The surface this binder covers, on bacterial 50S ribosomal protein L16, runs from a leucine-bearing helix across several strands to a cluster of glutamates. The binder is a 92-residue helical minibinder. All the structures and binding effects here come from computation, and none from measurement.

The target sequence: MKTAEKEWTYEEYLKLDDDKRYEIIGGRLVVAPAPRPRHQRVSRNLEFALWNYVRNEKIGEVFYAPIDVVLGDKFVFQPDIVFVSREREEIIDEDRAIFGTPDLVVEVVSPSTLGRDTLEKKEAYEKFGVKEFWLVYPEMKCVEVLALNEQGKYEIYDEGCIEEGKGEVRSEVIEGFKVRLEEIF

The starting binder: GVTLADLLEIMKIMAKKLLEIYPDVPADEMKLLPQDEDFIKDFAKVYDEVVKDYAKENGLSEDDIRKLFKEQFTDKQLRRNVIVLMPGFANQ

The two are predicted to dock like this:
């Protein structure tokens, strides 16, 4: 055990009396910084497209940060966007948080969160079985849609960049959902 | 063994070195670099150099580092991740 470094749990995090938002990644408490307008615009646009589809098809719930997603007592995340299928809505505690593994998670990447999003969170989402993971790159105007393979590892299901001429990306876990990159960026 | 923290550190070192080669590319043009043939060649050289040096300095296996990178990223994904880091080192 690392005797010099405290490992945090969700219950301990809830006792903090400050104005900051946090994530817990393998027991390490990290600050969740406020997004810049560019990142927030991208997240908002994608969330709108996703919620519009999910609501009209009546297939689940969509949430967006700030929100706690508790995968385990040492694994607490604030994904930019979360989809929970109707079959799994029991993980939503309306008055507290999402306690369990969402079906789809979106992270909008920035330089300051790169390692967290593309390495640490990706590893955790694989571990806990998040079926689909979107990585959105605002500056490069790219989207990577990752889906779990039979070995429980992410593989690219779809991807696109405006500058490469790909006009849309699609979800595997949300049948029929696709979004034009111009609607996101 | 080789950890995800090692991969992030290697990517940061690569971003610094690539910025030395491409010091004046505007941020809005960096989105074109992942498919630029000259950048792909320079990236491959920097990758080989940094992995070799990092492995030696830290008592790690080059093969293990390369294997973990391949588990985490396609070649294009790795280029995107490193490019994301490049602007943070400008004017240093």
């Amino acid at each position: 055990m690392k005797t010099a470094e405290k490992e945090w749990t969700y219950e301990e995090y809830l006792k903090l009396d400050d104005d900051k938002r946090y994530e817990i990644i393998g027991g390490r408490l990290v600050v969740a910084p406020a997004p810049r307008p560019r990142h927030q615009r991208v997240s908002r646009n994608l969330e709108f497209a996703l919620w519009n589809y999910v609501r009209n098809e009546k297939i689940g719930e969509v949430f967006y940060a700030p929100i706690d997603v508790v995968l385990g007592d040492k694994f607490v995340f604030q994904p930019d966007i979360v989809f929970v299928s109707r079959e799994r809505e029991e993980i939503i505690d309306e008055d507290r948080a999402i306690f369990g593994t969402p079906d789809l998670v979106v992270e909008v990447v920035s330089p300051s969160t790169l390692g967290r999003d593309t390495l640490e969170k990706k590893e955790a989402y694989e571990k806990f079985g998040v079926k689909e993971f979107w990585l959105v790159y605002p500056e490069m105007k790219c989207v990577e849609v990752l889906a779990l393979n039979e070995q429980g590892k992410y593989e690219i299901y779809d991807e696109g960049c405006i500058e490469e001429g790909k006009g849309e990306v699609r979800s595997e876990v949300i049948e029929g959902f696709k979004v034009r990159l111009e609607e996101i960026f | 063994g080789v950890t995800l923290a090692d991969l992030l550190e290697i990517m940061k070192i690569m971003a610094k070195k690539l910025l030395e080669i491409y010091p004046d590319v505007p941020a809005d043009e960096m989105k074109l670099l992942p498919q630029d043939e000259d950048f792909i060649k320079d990236f491959a050289k920097v990758y080989d150099e940094v992995v070799k040096d990092y492995a030696k300095e830290n008592g790690l296996s080059e093969d293990d580092i390369r294997k973990l990178f391949k588990e985490q990223f396609t070649d294009k994904q790795l280029r995107r991740n490193v490019i994301v880091l490049m602007p943070g080192f400008a004017n240093q």

At the outset, the binder's first helix lies against the target's Gly115, Leu119 and Glu123, and its second against Met140, Glu163 and Glu164. Its fifth helix spans the strands and reaches Pro111 and Leu114. Below, residues numbered under 100 are the binder's, and those over 100 are the target's. Each design is compared with the parent sequence, the best one found up to that point.

## Positions 11 and 84

With M11F/V84L, is the binder predicted to become less sticky toward the target? No, about equally sticky. In the first helix, Met11 only grazes Leu119, and phenylalanine merely adds a brush with Leu114. In the fifth, Leu84 keeps valine's contacts with Pro111 and Tyr137 but trades Leu114 for Glu139. The extra bulk seems to rearrange the packing without improving it, and the parent sequence stays.

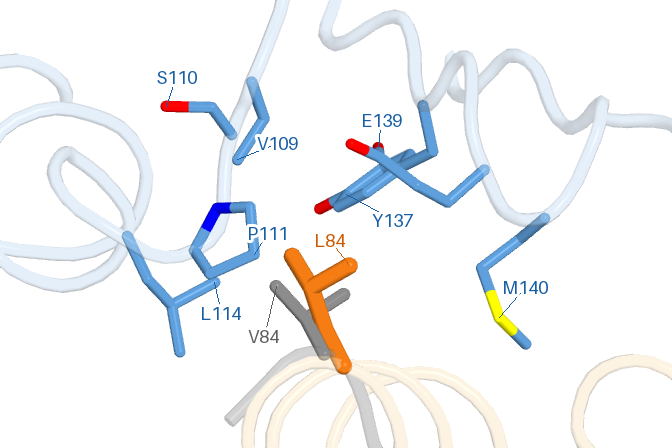
V84L near the target's Pro111, Leu114 and Tyr137, with the old side chain gray, the new one orange and target residues blue. Throughout, dashed lines are the polar contacts of just the one model drawn; the text goes by what most predictions agree on, which may be fewer bonds.

## Positions 35, 81 and 84

Is this a worse binder in the model after Q35D/N81D/V84I? Yes, it is predicted to bind worse. Gln35 packs against Glu164, whereas aspartate brings a like charge close to it. Asp81 keeps asparagine's hydrogen bond to Tyr137 but loses the one to Thr118. Ile84 touches the same residues as valine. The two added negative charges are plausible culprits on this acidic surface, though neither is tested alone.

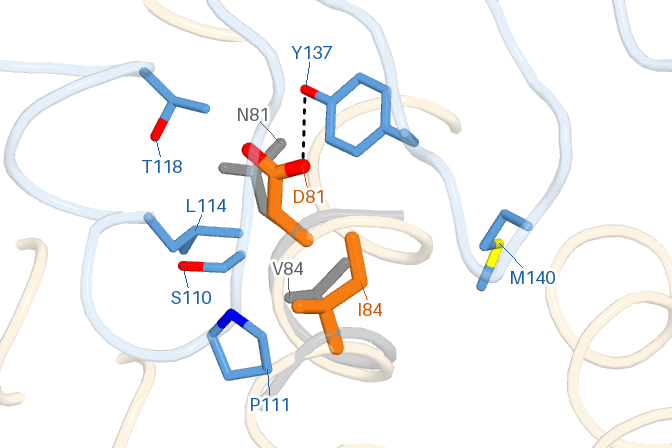
V84I and N81D beside the target's Pro111, Leu114, Thr118 and Tyr137.

## Positions 32, 35 and 76

Is L32I/Q35E/K76E worth synthesizing if we want tighter predicted binding? No, it is expected to bind far worse. In the parent sequence, Leu32 rests on Glu163, Gln35 rests on Glu164, and Lys76 forms a salt bridge with Glu164. The variant has no reliable placement on the target, so we cannot read its contacts. Repulsion is a reasonable inference, since two new glutamates would face the acidic cluster.

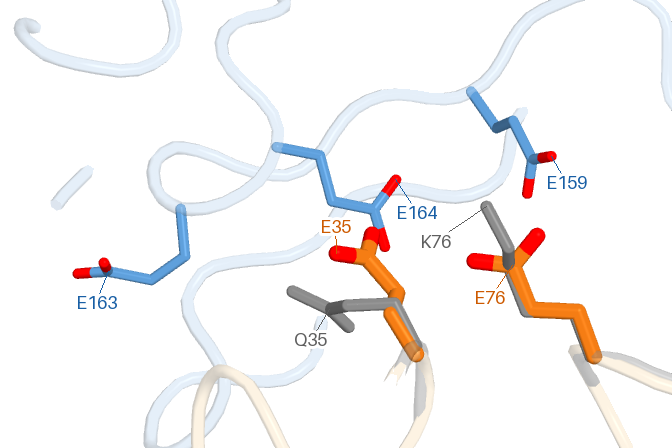
Q35E and K76E, laid onto the parent's pose, near the target's Glu159, Glu163 and Glu164.

## Positions 76 and 80

Does K76F/R80Y make the modelled binder less sticky? Yes, far less. Besides the bridge from Lys76 to Glu164, the parent sequence has bridges from Arg80 to Glu144 and Glu159, and that arginine also lies against Met140 and Cys142. Neutral rings cannot supply such charge pairing, which may be why no trustworthy complex emerges. We cannot divide the blame between the two.

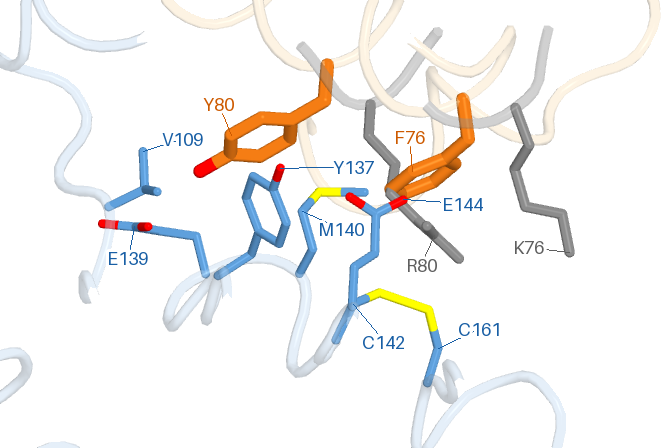
R80Y and K76F with the target's Tyr137, Met140, Cys142 and Glu144.

## Positions 73 and 81

Should we expect a worse binder after F73W/N81F? Yes, a far worse one is predicted. Phe73, in a loop, covers Thr118 and Leu119, while tryptophan keeps only Leu119. Phe81 gains packing on Leu135 and Tyr137 but cannot make asparagine's hydrogen bonds to Thr118 and Tyr137. Leu4 also leaves Glu123, and Leu7 leaves Leu119, suggesting that the larger rings disturb how the binder sits.

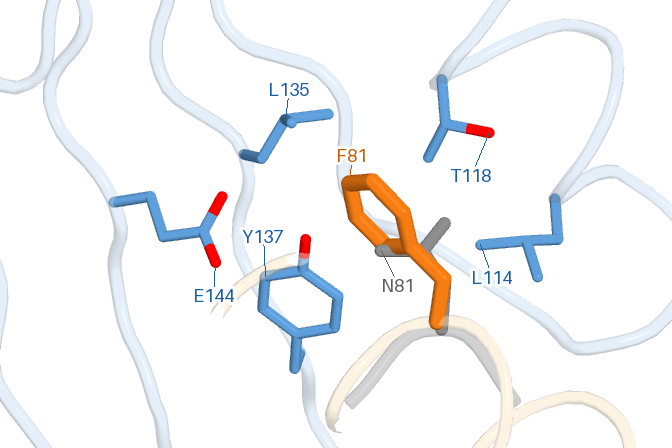
N81F among the target's Leu114, Thr118, Leu135 and Tyr137.

## Positions 80 and 84

Would R80M/V84I be worth making, if we go by computed affinity? Probably not; predicted binding looks unchanged. Met80 gives up arginine's salt bridges and packs on Tyr137 and Cys142, while Ile84 adds Met140 to valine's contacts. Nonpolar packing may offset the lost charge pairs, so the bridges from Arg80 do not appear indispensable. We keep the parent sequence.

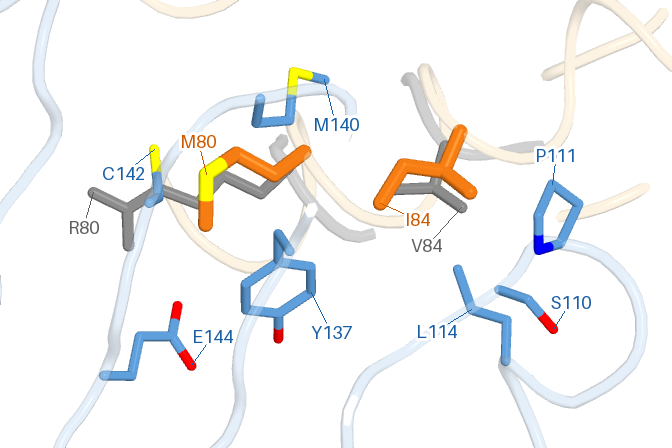
R80M and V84I near the target's Tyr137, Met140, Cys142 and Glu144.

## Positions 24 and 35

With D24E/Q35T, does the predicted stickiness drop? No, the modelled binder becomes stickier. Loop position 24 makes no lasting contact as either acid, and Thr35 only brushes Glu164, where glutamine packed. The changes lie elsewhere: Lys76 gains a bridge to Glu159, Arg80 reaches Tyr137, and Leu33 replaces Leu32 against Glu163, although Asn81 loses its bond to Tyr137. A small repositioning may be responsible. Both substitutions enter the parent sequence.

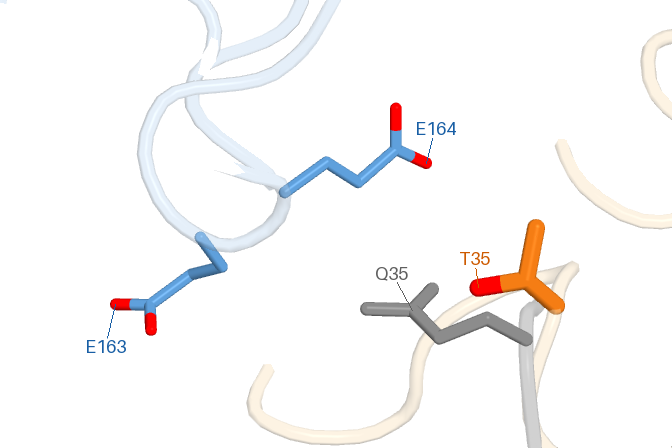
Q35T beside the target's Glu163 and Glu164.

## Positions 33 and 85

Does L33K/L85F leave us with a worse predicted binder? Yes, it does. Leu33 packs against Glu163, but lysine hardly reaches it and forms no salt bridge, despite its opposite charge. Phe85 sits on Leu114 just as leucine does. Lost packing at 33 may matter, though contacts gained elsewhere leave the explanation uncertain.

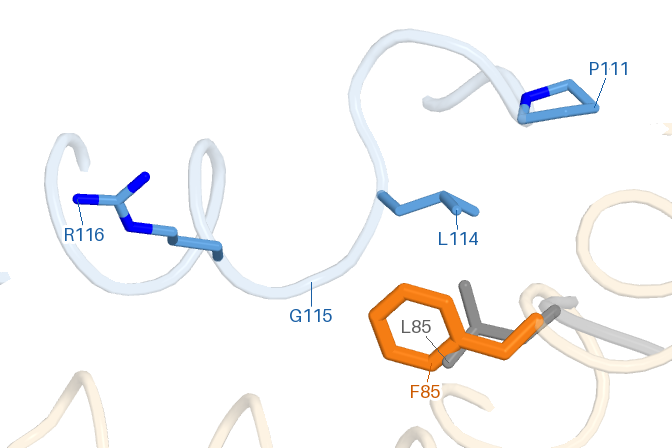
L85F near the target's Pro111, Leu114 and Gly115.

## Positions 80 and 81

If our goal is tighter predicted binding, is R80F/N81Y worth synthesizing? No, it is computed to bind worse. Phe80 retains packing on Tyr137, Met140 and Cys142 but loses the bridges to Glu144 and Glu159. Tyr81 hydrogen-bonds to Glu144 instead of Thr118. As in the earlier design with a ring at 81, Leu4 and Leu7 lose contacts with the target helix, hinting that bulk here shifts the binder.

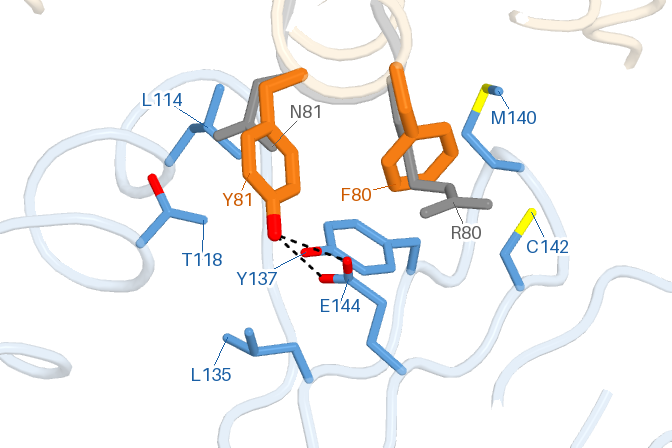
R80F and N81Y with the target's Thr118, Tyr137, Cys142 and Glu144.

## Positions 15 and 87

Is the A15G/P87I variant computed to be less sticky? No, it is predicted to be stickier. Position 15, in the first helix, has no persistent target contact before or after. Pro87 has none either, but isoleucine packs against Glu139, extending the fifth helix's reach. Replacing proline also restores a backbone NH, which may steady that helix. Neither substitution is isolated, and both are carried forward.

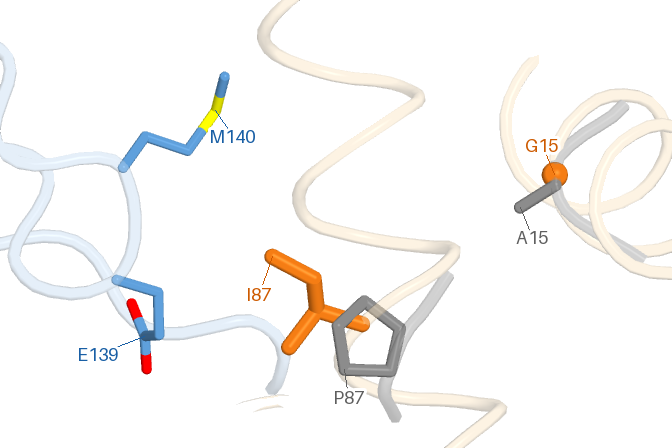
P87I and A15G, with the target's Glu139 and Met140.

## Positions 8 and 75

Is the modelled binder worse after L8D/D75E? No, it is predicted to bind about the same. Leu8 packs on Gly115, whereas aspartate only skims Gly115 and Leu119. Meanwhile Met11 settles against Leu114 and Leu119, perhaps compensating, and Asn81 switches its hydrogen bond from Thr118 to Tyr137. Position 75 has no regular target partner in either form. The parent sequence stands.

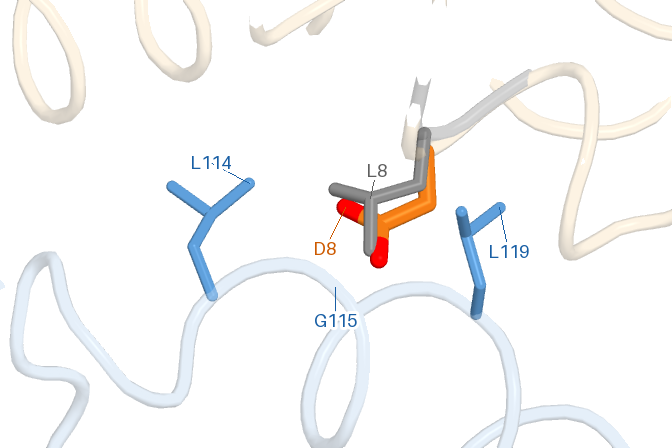
L8D near the target's Leu114, Gly115 and Leu119.

## Positions 8 and 31

Does L8D/K31N merit synthesis on its predicted affinity? Probably not; the modelled binding looks unchanged. Asp8 again loosens the contact with Gly115, and Met11 again moves onto Leu119. Lys31 has no sustained contact in this parent sequence, and neither does asparagine. Two similar results suggest that position 8 can do without leucine. Neither substitution is kept here.

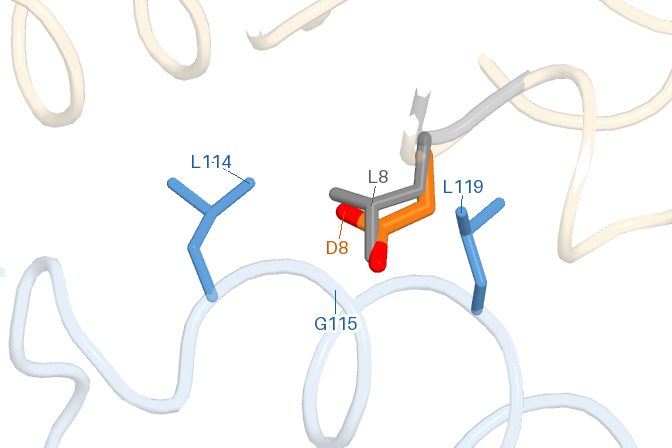
L8D beside the target's Gly115 and Leu119.

## Positions 7, 32 and 76

With L7Q/L32F/K76Y, do we expect the binder to lose stickiness? Yes, it is computed to become less sticky. Gln7 still lies on Leu119, though it is a more polar partner than leucine. Phe32 packs on Glu163, where Leu32 only grazed Met140. Tyr76 offers a hydrogen bond to Glu164 in place of lysine's bridges to Glu159 and Glu164. The missing charge is a likely contributor, as in earlier designs lacking Lys76.

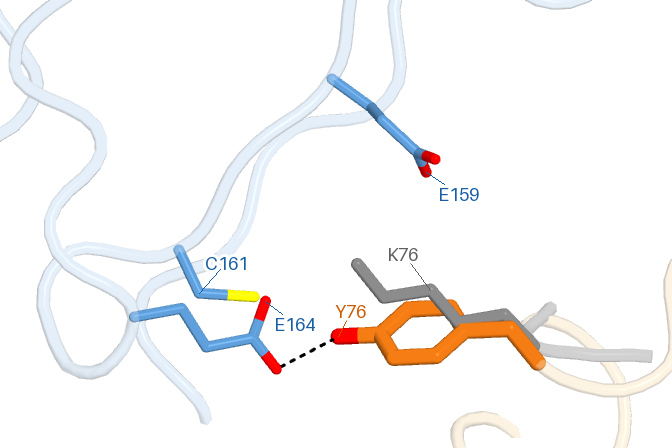
K76Y facing the target's Glu159, Cys161 and Glu164.

## Positions 74 and 76

Is T74K/K76Y expected to be a worse binder than the parent sequence? Yes, it is predicted to be far worse. In the loop, Lys74 packs on Ile156, which threonine scarcely touches. Tyr76 packs against Glu164 and hydrogen-bonds to it, but both salt bridges are gone, and the second helix loses contacts with Met140 and Glu163. A lysine two positions away apparently cannot stand in for Lys76.

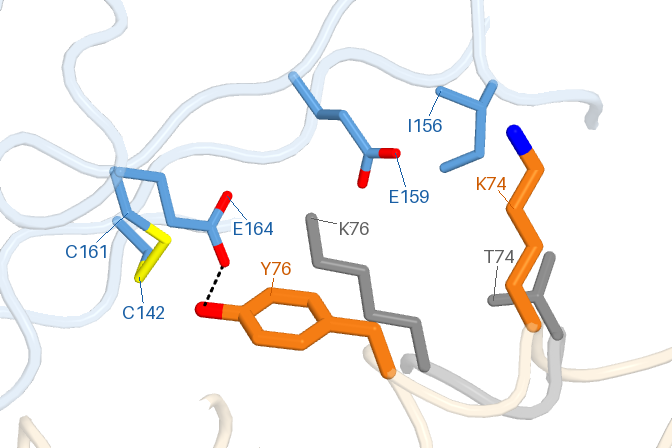
K76Y and T74K with the target's Ile156, Glu159 and Glu164.

## Positions 8, 34 and 85

Is L8D/P34A/L85Y worth synthesizing, judged by its computed affinity? Yes, it likely is, since it is predicted to bind more tightly. Asp8 again only skims the target, and Ala34 loosens proline's contact with Met140, while Lys31 and Leu32 return to Glu163. Tyr85 keeps leucine's packing on Leu114 and adds a hydrogen bond to the backbone of Gly115, which phenylalanine, lacking the hydroxyl, could not make. That bond is an attractive explanation, but P34A may also contribute. All three substitutions join the parent sequence.

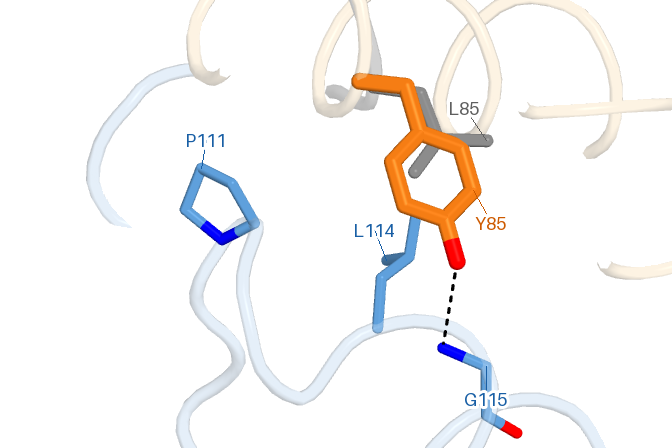
L85Y beside the target's Pro111, Leu114 and Gly115.

## Positions 77 and 84

Does Q77F/V84I make the binder less sticky in the model? Yes, its predicted stickiness falls. Gln77 packs on Glu144 and Ile156 and hydrogen-bonds to Glu144. Phenylalanine keeps the packing and adds Glu159, but cannot make that bond. Ile84 adds Tyr137 to valine's contacts, while Asn81 loses its bond to that tyrosine. Setting a nonpolar ring against two carboxylates probably costs more than the extra packing returns.

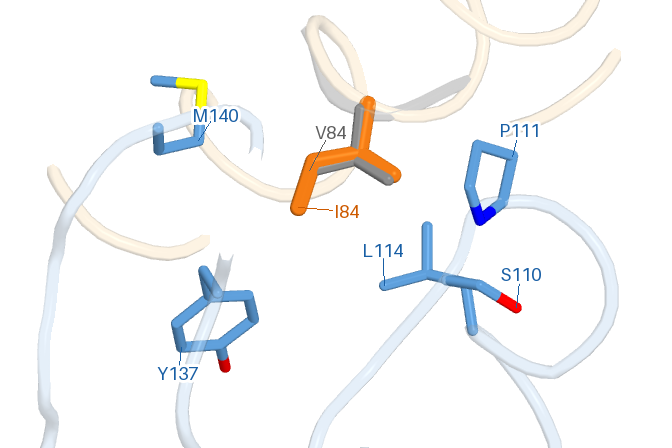
V84I among the target's Pro111, Leu114, Tyr137 and Met140.

## What the target wants

The best design carries L8D/A15G/D24E/P34A/Q35T/L85Y/P87I. It is predicted to bind far better than the starting binder, with a confidently modelled interface.

Its sequence: GVTLADLDEIMKIMGKKLLEIYPEVPADEMKLLATDEDFIKDFAKVYDEVVKDYAKENGLSEDDIRKLFKEQFTDKQLRRNVIVYMIGFANQ

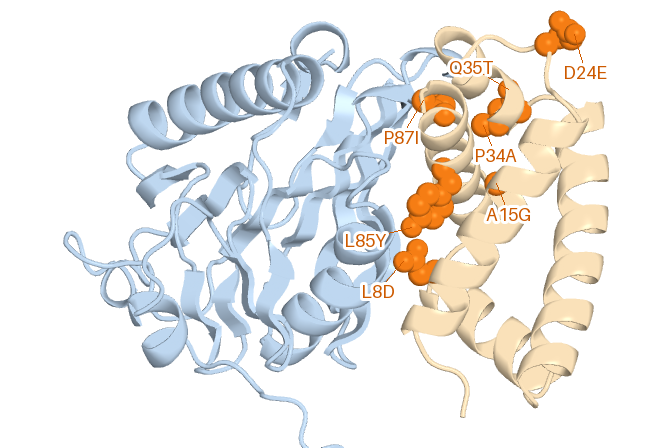
The whole final complex, with the target pale blue, the binder pale orange and side chains that differ from the start as orange spheres.

The predictions favor an interface carried by the fifth helix. Facing the target's acids, they favor positive Lys76 at Glu164 and a hydrogen-bond donor, Gln77, at Glu144. Arg80 combines packing with bridges to Glu144 and Glu159, although methionine is tolerated alongside Ile84. Small, neutral Asn81 suits Thr118 and Tyr137, and a compact aliphatic residue at 84 suits Pro111 and Leu114. Tyr85 adds a backbone hydrogen bond and Ile87 adds packing, though each arrives with other substitutions.

Around the target's Leu119, the favored design keeps nonpolar Leu4, Leu7, Met11 and Phe73, while position 8 tolerates aspartate. Judging from substitutions made in combination, the predictions argue against an acid at 35, against replacing Lys76 or Asn81, and against aromatic rings at 77 and 80.